Designing a nanobody against Cas2

The target is the CRISPR-associated endoribonuclease Cas2 from Methylothermaceae: MSLHQKRPHLVCYDIADPGRLGRVHRYLKKTGLALQYSVFLLHVNARQLEKIHAALERVIDPVEDDIRIYPLPLQPQWESFGQPMWPETFVPQTLPLPPESGMVE

The starting nanobody, numbered sequentially along its chain, is: QVQLVETGGGLVQAGGSLRLSCAASGNTSNIFIMGWYRQAPGKQRELVAAIFRLGRIVYADSVQGRFTISRDNAKNAVYLQMNSLTPEDTAVYFCNAEVLGPSPFDDSYEYWGQGTQVTVSS

All structures and binding effects described here are computed predictions, and none has been measured.

1. What happens when the binder's proline 104, in the CDR3 loop, is changed to glycine? Predicted binding is reduced. Pro104 rests against the target's helical residues Ala55, Arg58 and Val59, whereas the glycine variant cannot be placed reliably. Glycine probably both empties a nonpolar contact and loosens the loop. The starting sequence remains the working design.

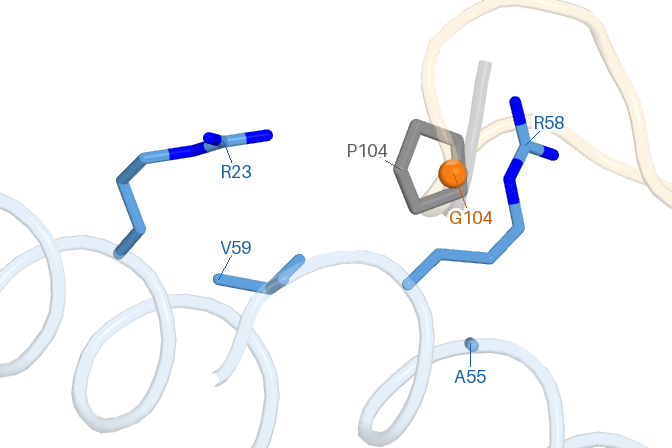
Proline 104 to glycine beside Ala55, Arg58 and Val59, with the old side chain gray, the new residue orange and the target's residues blue. These views use one predicted model apiece and draw its polar contacts as dashes; some don't hold up in repeat predictions, and the text doesn't count them.

2. What about phenylalanine 105 to tyrosine, next door in CDR3? The predicted effect is negative, and the substitution is dropped. Phe105 lies against the target's Arg23, Tyr27, Ala55 and Val59; with tyrosine, the binding arrangement becomes uncertain. The only addition is a hydroxyl, which may be costly to bury without a hydrogen-bonding partner.

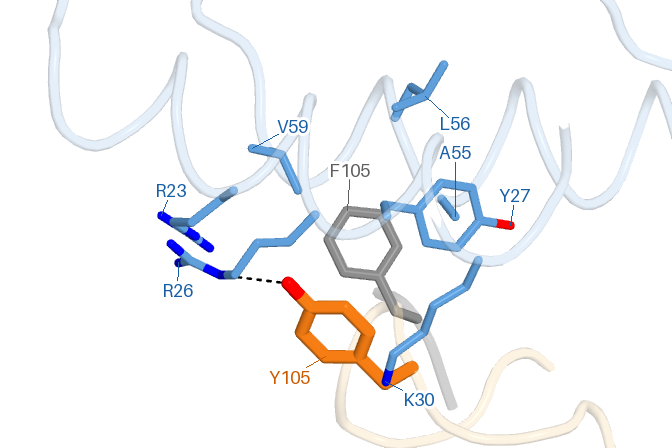
Phenylalanine 105 to tyrosine, with the target's Arg23, Tyr27, Ala55 and Val59.

3. Suppose the change is instead phenylalanine 105 to valine? This variant is less likely to bind, by the model, and has no dependable placement. Valine is nonpolar but probably too short to span the surface from the target's Arg23 to Val59. Taken with tyrosine, it suggests that both size and polarity matter, so Phe105 stays.

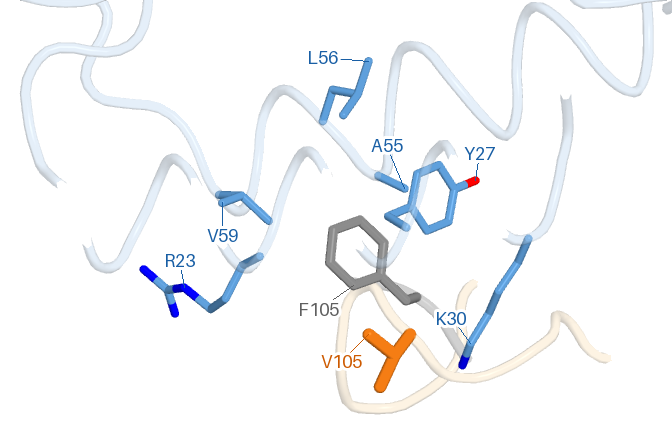
Phenylalanine 105 to valine, near the target's Arg23, Tyr27, Ala55 and Val59.

4. How does leucine 100 to tyrosine, also in CDR3, fare? Predicted binding is reduced, so leucine is retained. Leu100 sits against the target's Ala54 and Arg58, while the model finds no convincing fit for the tyrosine variant. A long, rigid ring may be hard to accommodate so close to the helix.

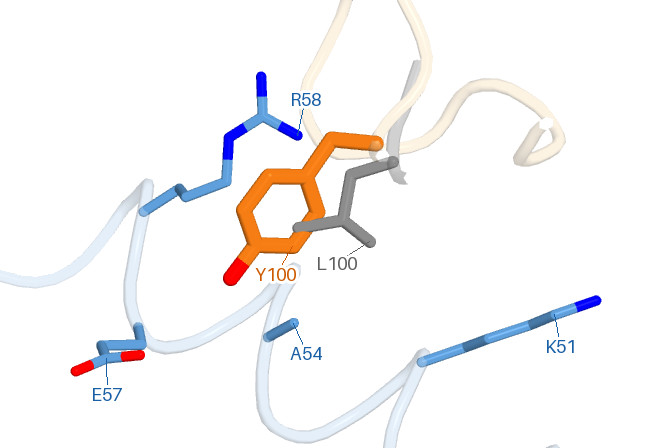
Leucine 100 to tyrosine, with the target's Lys51, Ala54, Glu57 and Arg58.

5. And leucine 100 to aspartate? The predicted effect is again negative, with no settled complex to inspect. Aspartate could in principle pair with the target's Arg58, but it gives up leucine's nonpolar contact with Ala54. Both replacements point to a preference for a medium-sized hydrophobic side chain, and Leu100 remains.

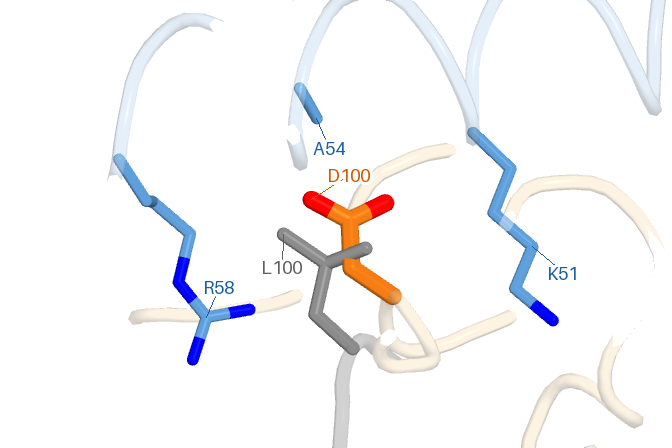
Leucine 100 to aspartate, laid onto the earlier design's pose near the target's Lys51, Ala54 and Arg58.

6. What does proline 102 to aspartate do in the same loop? Predicted binding is essentially unchanged. Proline and aspartate both hydrogen-bond to the target's Arg58 through their backbone, which probably explains why the side chain matters little. The new charge forms no salt bridge, and the working design keeps proline.

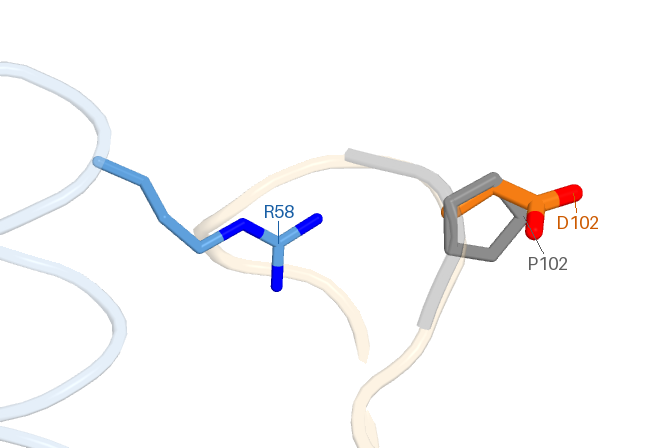
Proline 102 to aspartate, next to the target's Arg58.

7. What if leucine 54 to histidine, in CDR2, is combined with glycine 101 to aspartate, in CDR3? The pair is less likely to bind, by the model, and is discarded. The binder's Leu54 only grazes the target's Glu50, His53 and Glu57, while Gly101 hydrogen-bonds through its backbone to Arg58. The variant's position is uncertain. A side chain at 101 might disturb the loop, but the two effects cannot be separated.

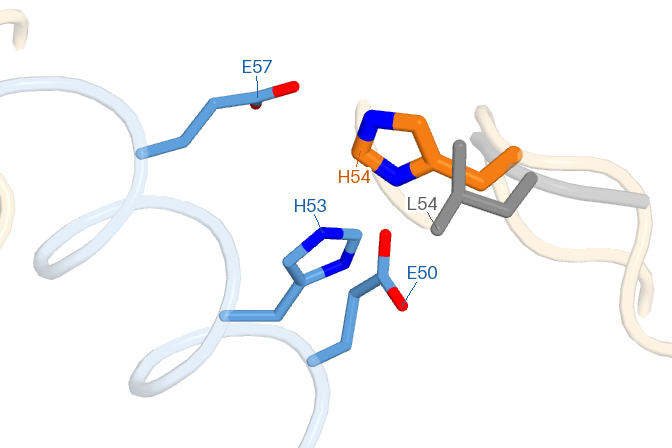
Leucine 54 to histidine, with the target's Glu50, His53 and Glu57.

8. Where does proline 104 to isoleucine lead? Predicted binding is improved, and this becomes the working design. Ile104 keeps proline's contacts with the target's Ala55, Arg58 and Val59 and also reaches Tyr27. Its neighbour Phe105 shifts from Arg23 toward Arg26 and Lys30, and the backbone of Asp106 bonds to the target's Lys51. In exchange, the binder's Pro102 loses its bond to Arg58, and its Val58 leaves the target's Leu3. Considering glycine, proline and isoleucine together, position 104 seems to reward nonpolar bulk.

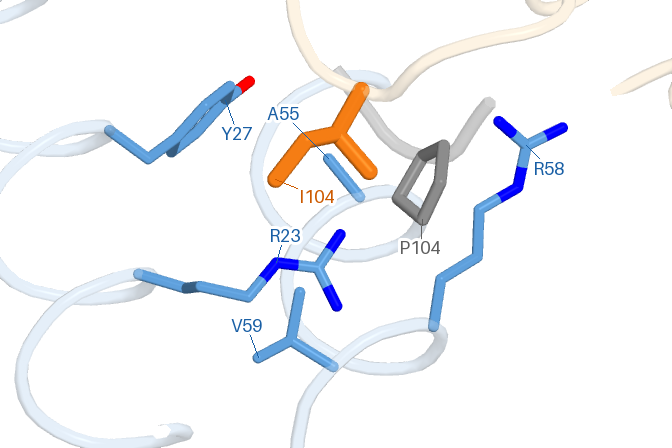
Proline 104 to isoleucine, among the target's Tyr27, Ala55, Arg58 and Val59.

9. How does the design respond to isoleucine 33 to glutamate, in CDR1, together with phenylalanine 105 to tyrosine? The predicted effect is negative, and neither is kept. Ile33 touches the target's Arg47 and Glu50, and Phe105 now lies along Arg26, Tyr27 and Lys30; the variant yields no trustworthy arrangement. Glutamate could be attracted by Arg47 yet repelled by Glu50. However, tyrosine was already unfavorable alone, so glutamate's share is unknown.

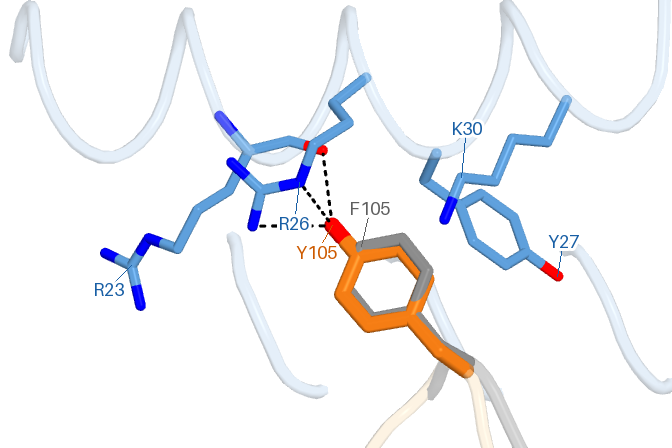
Phenylalanine 105 to tyrosine, alongside the target's Arg23, Arg26, Tyr27 and Lys30.

10. What follows from phenylalanine 52 to aspartate, in CDR2, with leucine 100 to aspartate? Predicted binding is sharply reduced, and the working design stands. Phe52 covers the target's Leu3, Ala46 and Glu50, while Leu100 covers Ala54 and Arg58. The variant cannot be positioned with confidence. Two hydrophobic contacts are traded for charges, one near the like-charged Glu50, which plausibly compounds the penalty seen with Asp100 alone.

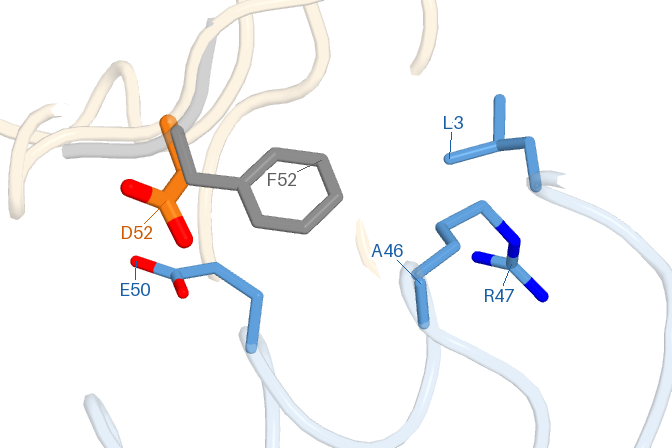
Phenylalanine 52 to aspartate, laid onto the earlier design's pose by the target's Leu3, Ala46, Arg47 and Glu50.

11. What about phenylalanine 52 to serine, paired with serine 108 to tyrosine in CDR3? The model finds this variant less likely to bind, and it is set aside. Its placement is unresolved. Serine probably cannot cover the target's Leu3 and Ala46 as the ring does, and tyrosine may crowd the target's Lys51, where Ser108 rests. Either substitution could be responsible.

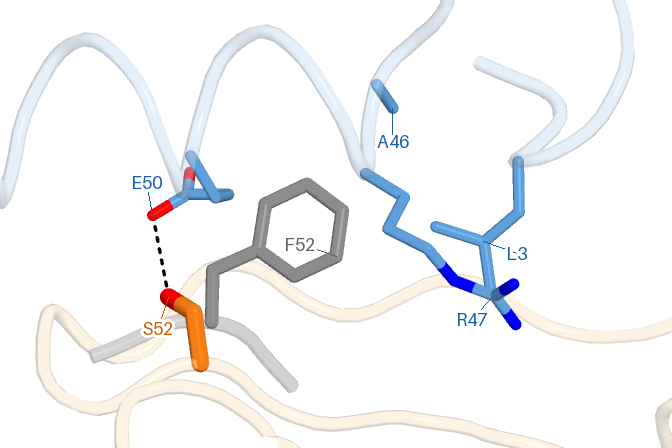
Phenylalanine 52 to serine, with the target's Leu3, Ala46, Arg47 and Glu50.

12. What comes of two CDR2 substitutions, leucine 54 to tyrosine and arginine 56 to serine? Predicted binding is greatly improved, and both enter the working design. Leu54 by now has a backbone hydrogen bond to the target's Glu50 and touches His53. Tyr54 preserves both, lies against Glu50, Ala54 and Glu57, and hydrogen-bonds to Glu57. The binder's Arg56 only brushed the target's Met1, Ala46 and Leu49, and Ser56 makes no lasting contact. In CDR3, Pro102 regains its bond to Arg58 while Asp106 loses its bond to Lys51. A ring with a polar tip seems well suited to this helix face, although removing the arginine may also contribute.

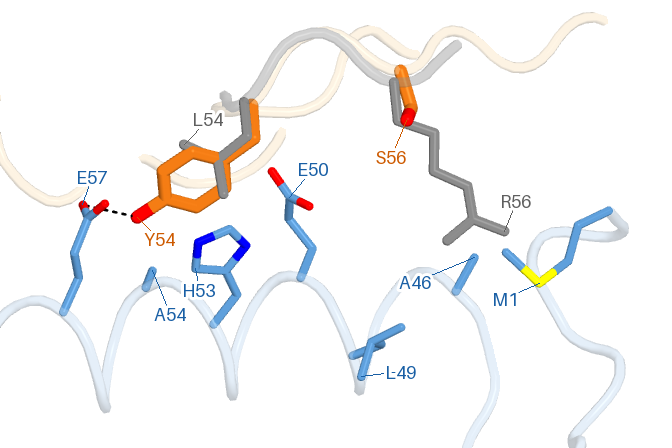
Leucine 54 to tyrosine and arginine 56 to serine, with the target's Met1, Ala46, Glu50, His53 and Glu57.

13. What does phenylalanine 32 to tryptophan do in CDR1? The predicted effect is strongly negative, so Phe32 stays. Tryptophan retains the contacts with the target's Glu50 and Lys51 and adds Arg47, but its surroundings rearrange. The binder's Phe52 exchanges Ala46 for Arg47, Arg53 loses a backbone bond to Glu50, and Glu98 no longer lies against Arg47. Meanwhile, Ser56 gains a bond to Glu50 and Leu100 reaches Lys51. The larger ring may displace its neighbours, though these mixed changes do not readily explain so large a drop.

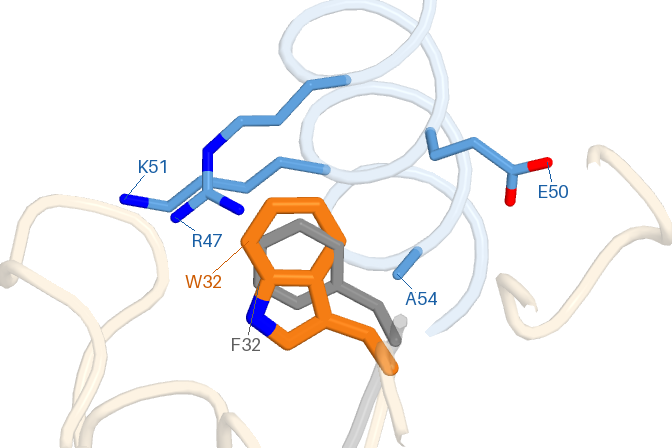
Phenylalanine 32 to tryptophan, with the target's Arg47, Glu50 and Lys51.

14. How does phenylalanine 105 to tyrosine fare in the present working design? Predicted binding is reduced, and phenylalanine is kept. Tyr105 still contacts the target's Arg26, Tyr27 and Lys30, but loses a backbone hydrogen bond to Lys30, while the binder's Asp106 gains one to Lys51. As in step 2, the hydroxyl finds no evident partner and seems to be a liability.

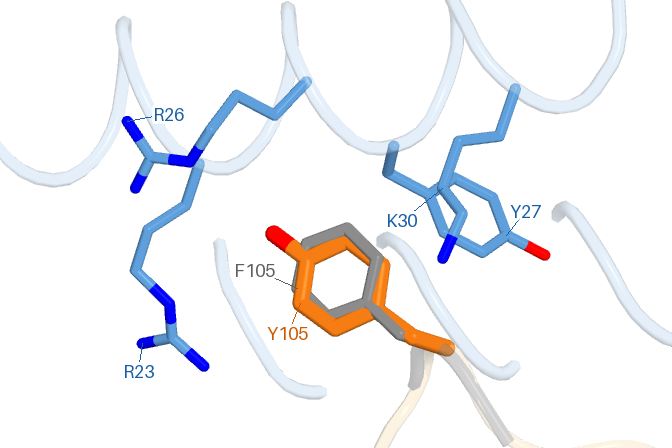
Phenylalanine 105 to tyrosine, against the target's Arg26, Tyr27 and Lys30.

15. What happens with valine 58 to tyrosine in the binder's CDR2? The design is more likely to bind, by the model, and the substitution is carried forward. Valine hardly reaches the target's Met1. Tyrosine hydrogen-bonds to the Met1 backbone and settles against Leu3 and Ala46, so its length probably bridges a gap to the N-terminal loop. Elsewhere, the binder's Asn30 bonds to the target's Arg58, Phe52 gains contact with Arg47, and Leu100 with Ala55.

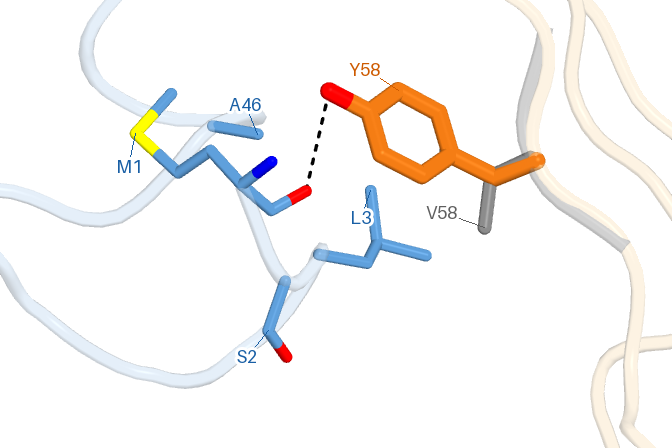
Valine 58 to tyrosine, with the target's Met1, Ser2, Leu3 and Ala46.

16. What is the effect of glutamate 98 to aspartate in CDR3? Predicted binding is about the same, and Glu98 is retained. Either acid forms a salt bridge with the target's Arg47, and the binder's Phe32 picks up a contact with Ala54. Charge appears to matter more here than length.

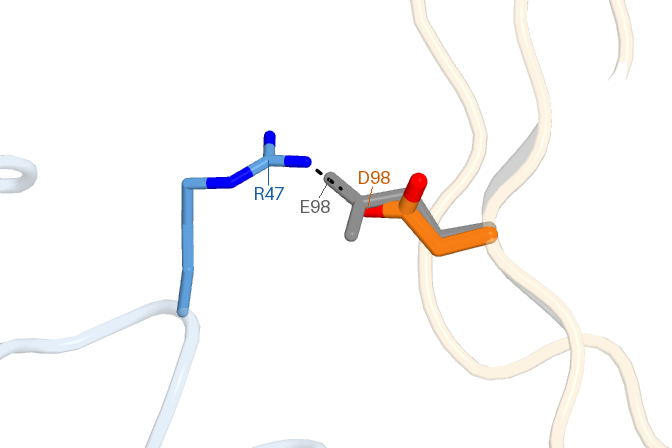
Glutamate 98 to aspartate, beside the target's Arg47.

17. And isoleucine 33 to phenylalanine, together with tyrosine 54 to leucine? The predicted effect is strongly negative, and both are rejected. Phe33 keeps the target's Arg47 and trades Glu50 for Leu3. Leu54 touches only His53, surrendering tyrosine's wider contact and its bonds to Glu50 and Glu57. The binder's Arg53 also loses its backbone bond to Glu50, and Leu100 leaves Ala55, while Asn96 and Ser108 gain bonds to Arg47 and Lys51, respectively. The result is consistent with Tyr54 being important, but Phe33 may share the responsibility.

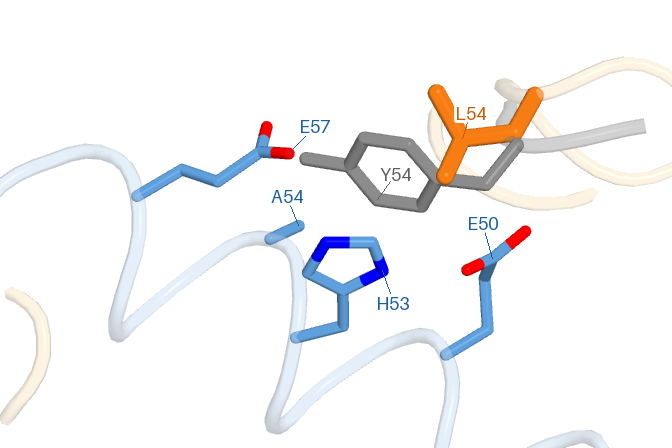
Tyrosine 54 to leucine, with the target's Glu50, His53, Ala54 and Glu57.

The best design overall comes from step 15 and carries Tyr54, Ser56, Tyr58 and Ile104. Its modelled interface is confident, and its predicted binding is greatly improved over the start.

Its sequence is: QVQLVETGGGLVQAGGSLRLSCAASGNTSNIFIMGWYRQAPGKQRELVAAIFRYGSIYYADSVQGRFTISRDNAKNAVYLQMNSLTPEDTAVYFCNAEVLGPSIFDDSYEYWGQGTQVTVSS

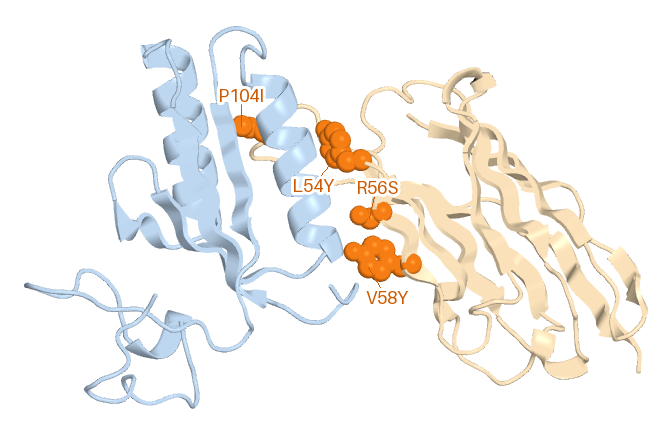
The final complex, with the target pale blue, the binder pale orange and the side chains that differ from the start as orange spheres.

What, then, does this target want? The predictions favor nonpolar side chains matched in size to its helical surface: isoleucine at binder position 104 against Tyr27, Ala55 and Val59, phenylalanine at 105 along Arg26, Tyr27 and Lys30, and leucine at 100 over Ala54, Ala55 and Arg58. They also favor phenylalanine at 32 against Glu50 and Lys51 and, on evidence from paired substitutions only, phenylalanine at 52 over Leu3 and Ala46.

Tyrosine is favored where it can both cover surface and hydrogen-bond: at binder position 58, reaching the target's Met1, and probably at 54, reaching Glu57, with serine at 56. Either acid at 98 serves the target's Arg47, while the backbone of 101 and 102 holds Arg58.

The predictions argue against glycine at 104, tyrosine or valine at 105, tyrosine or aspartate at 100, tryptophan at 32 and, less certainly, small polar residues at 52. Even beside the target's arginines, an added negative charge brings no predicted gain in any variant tried.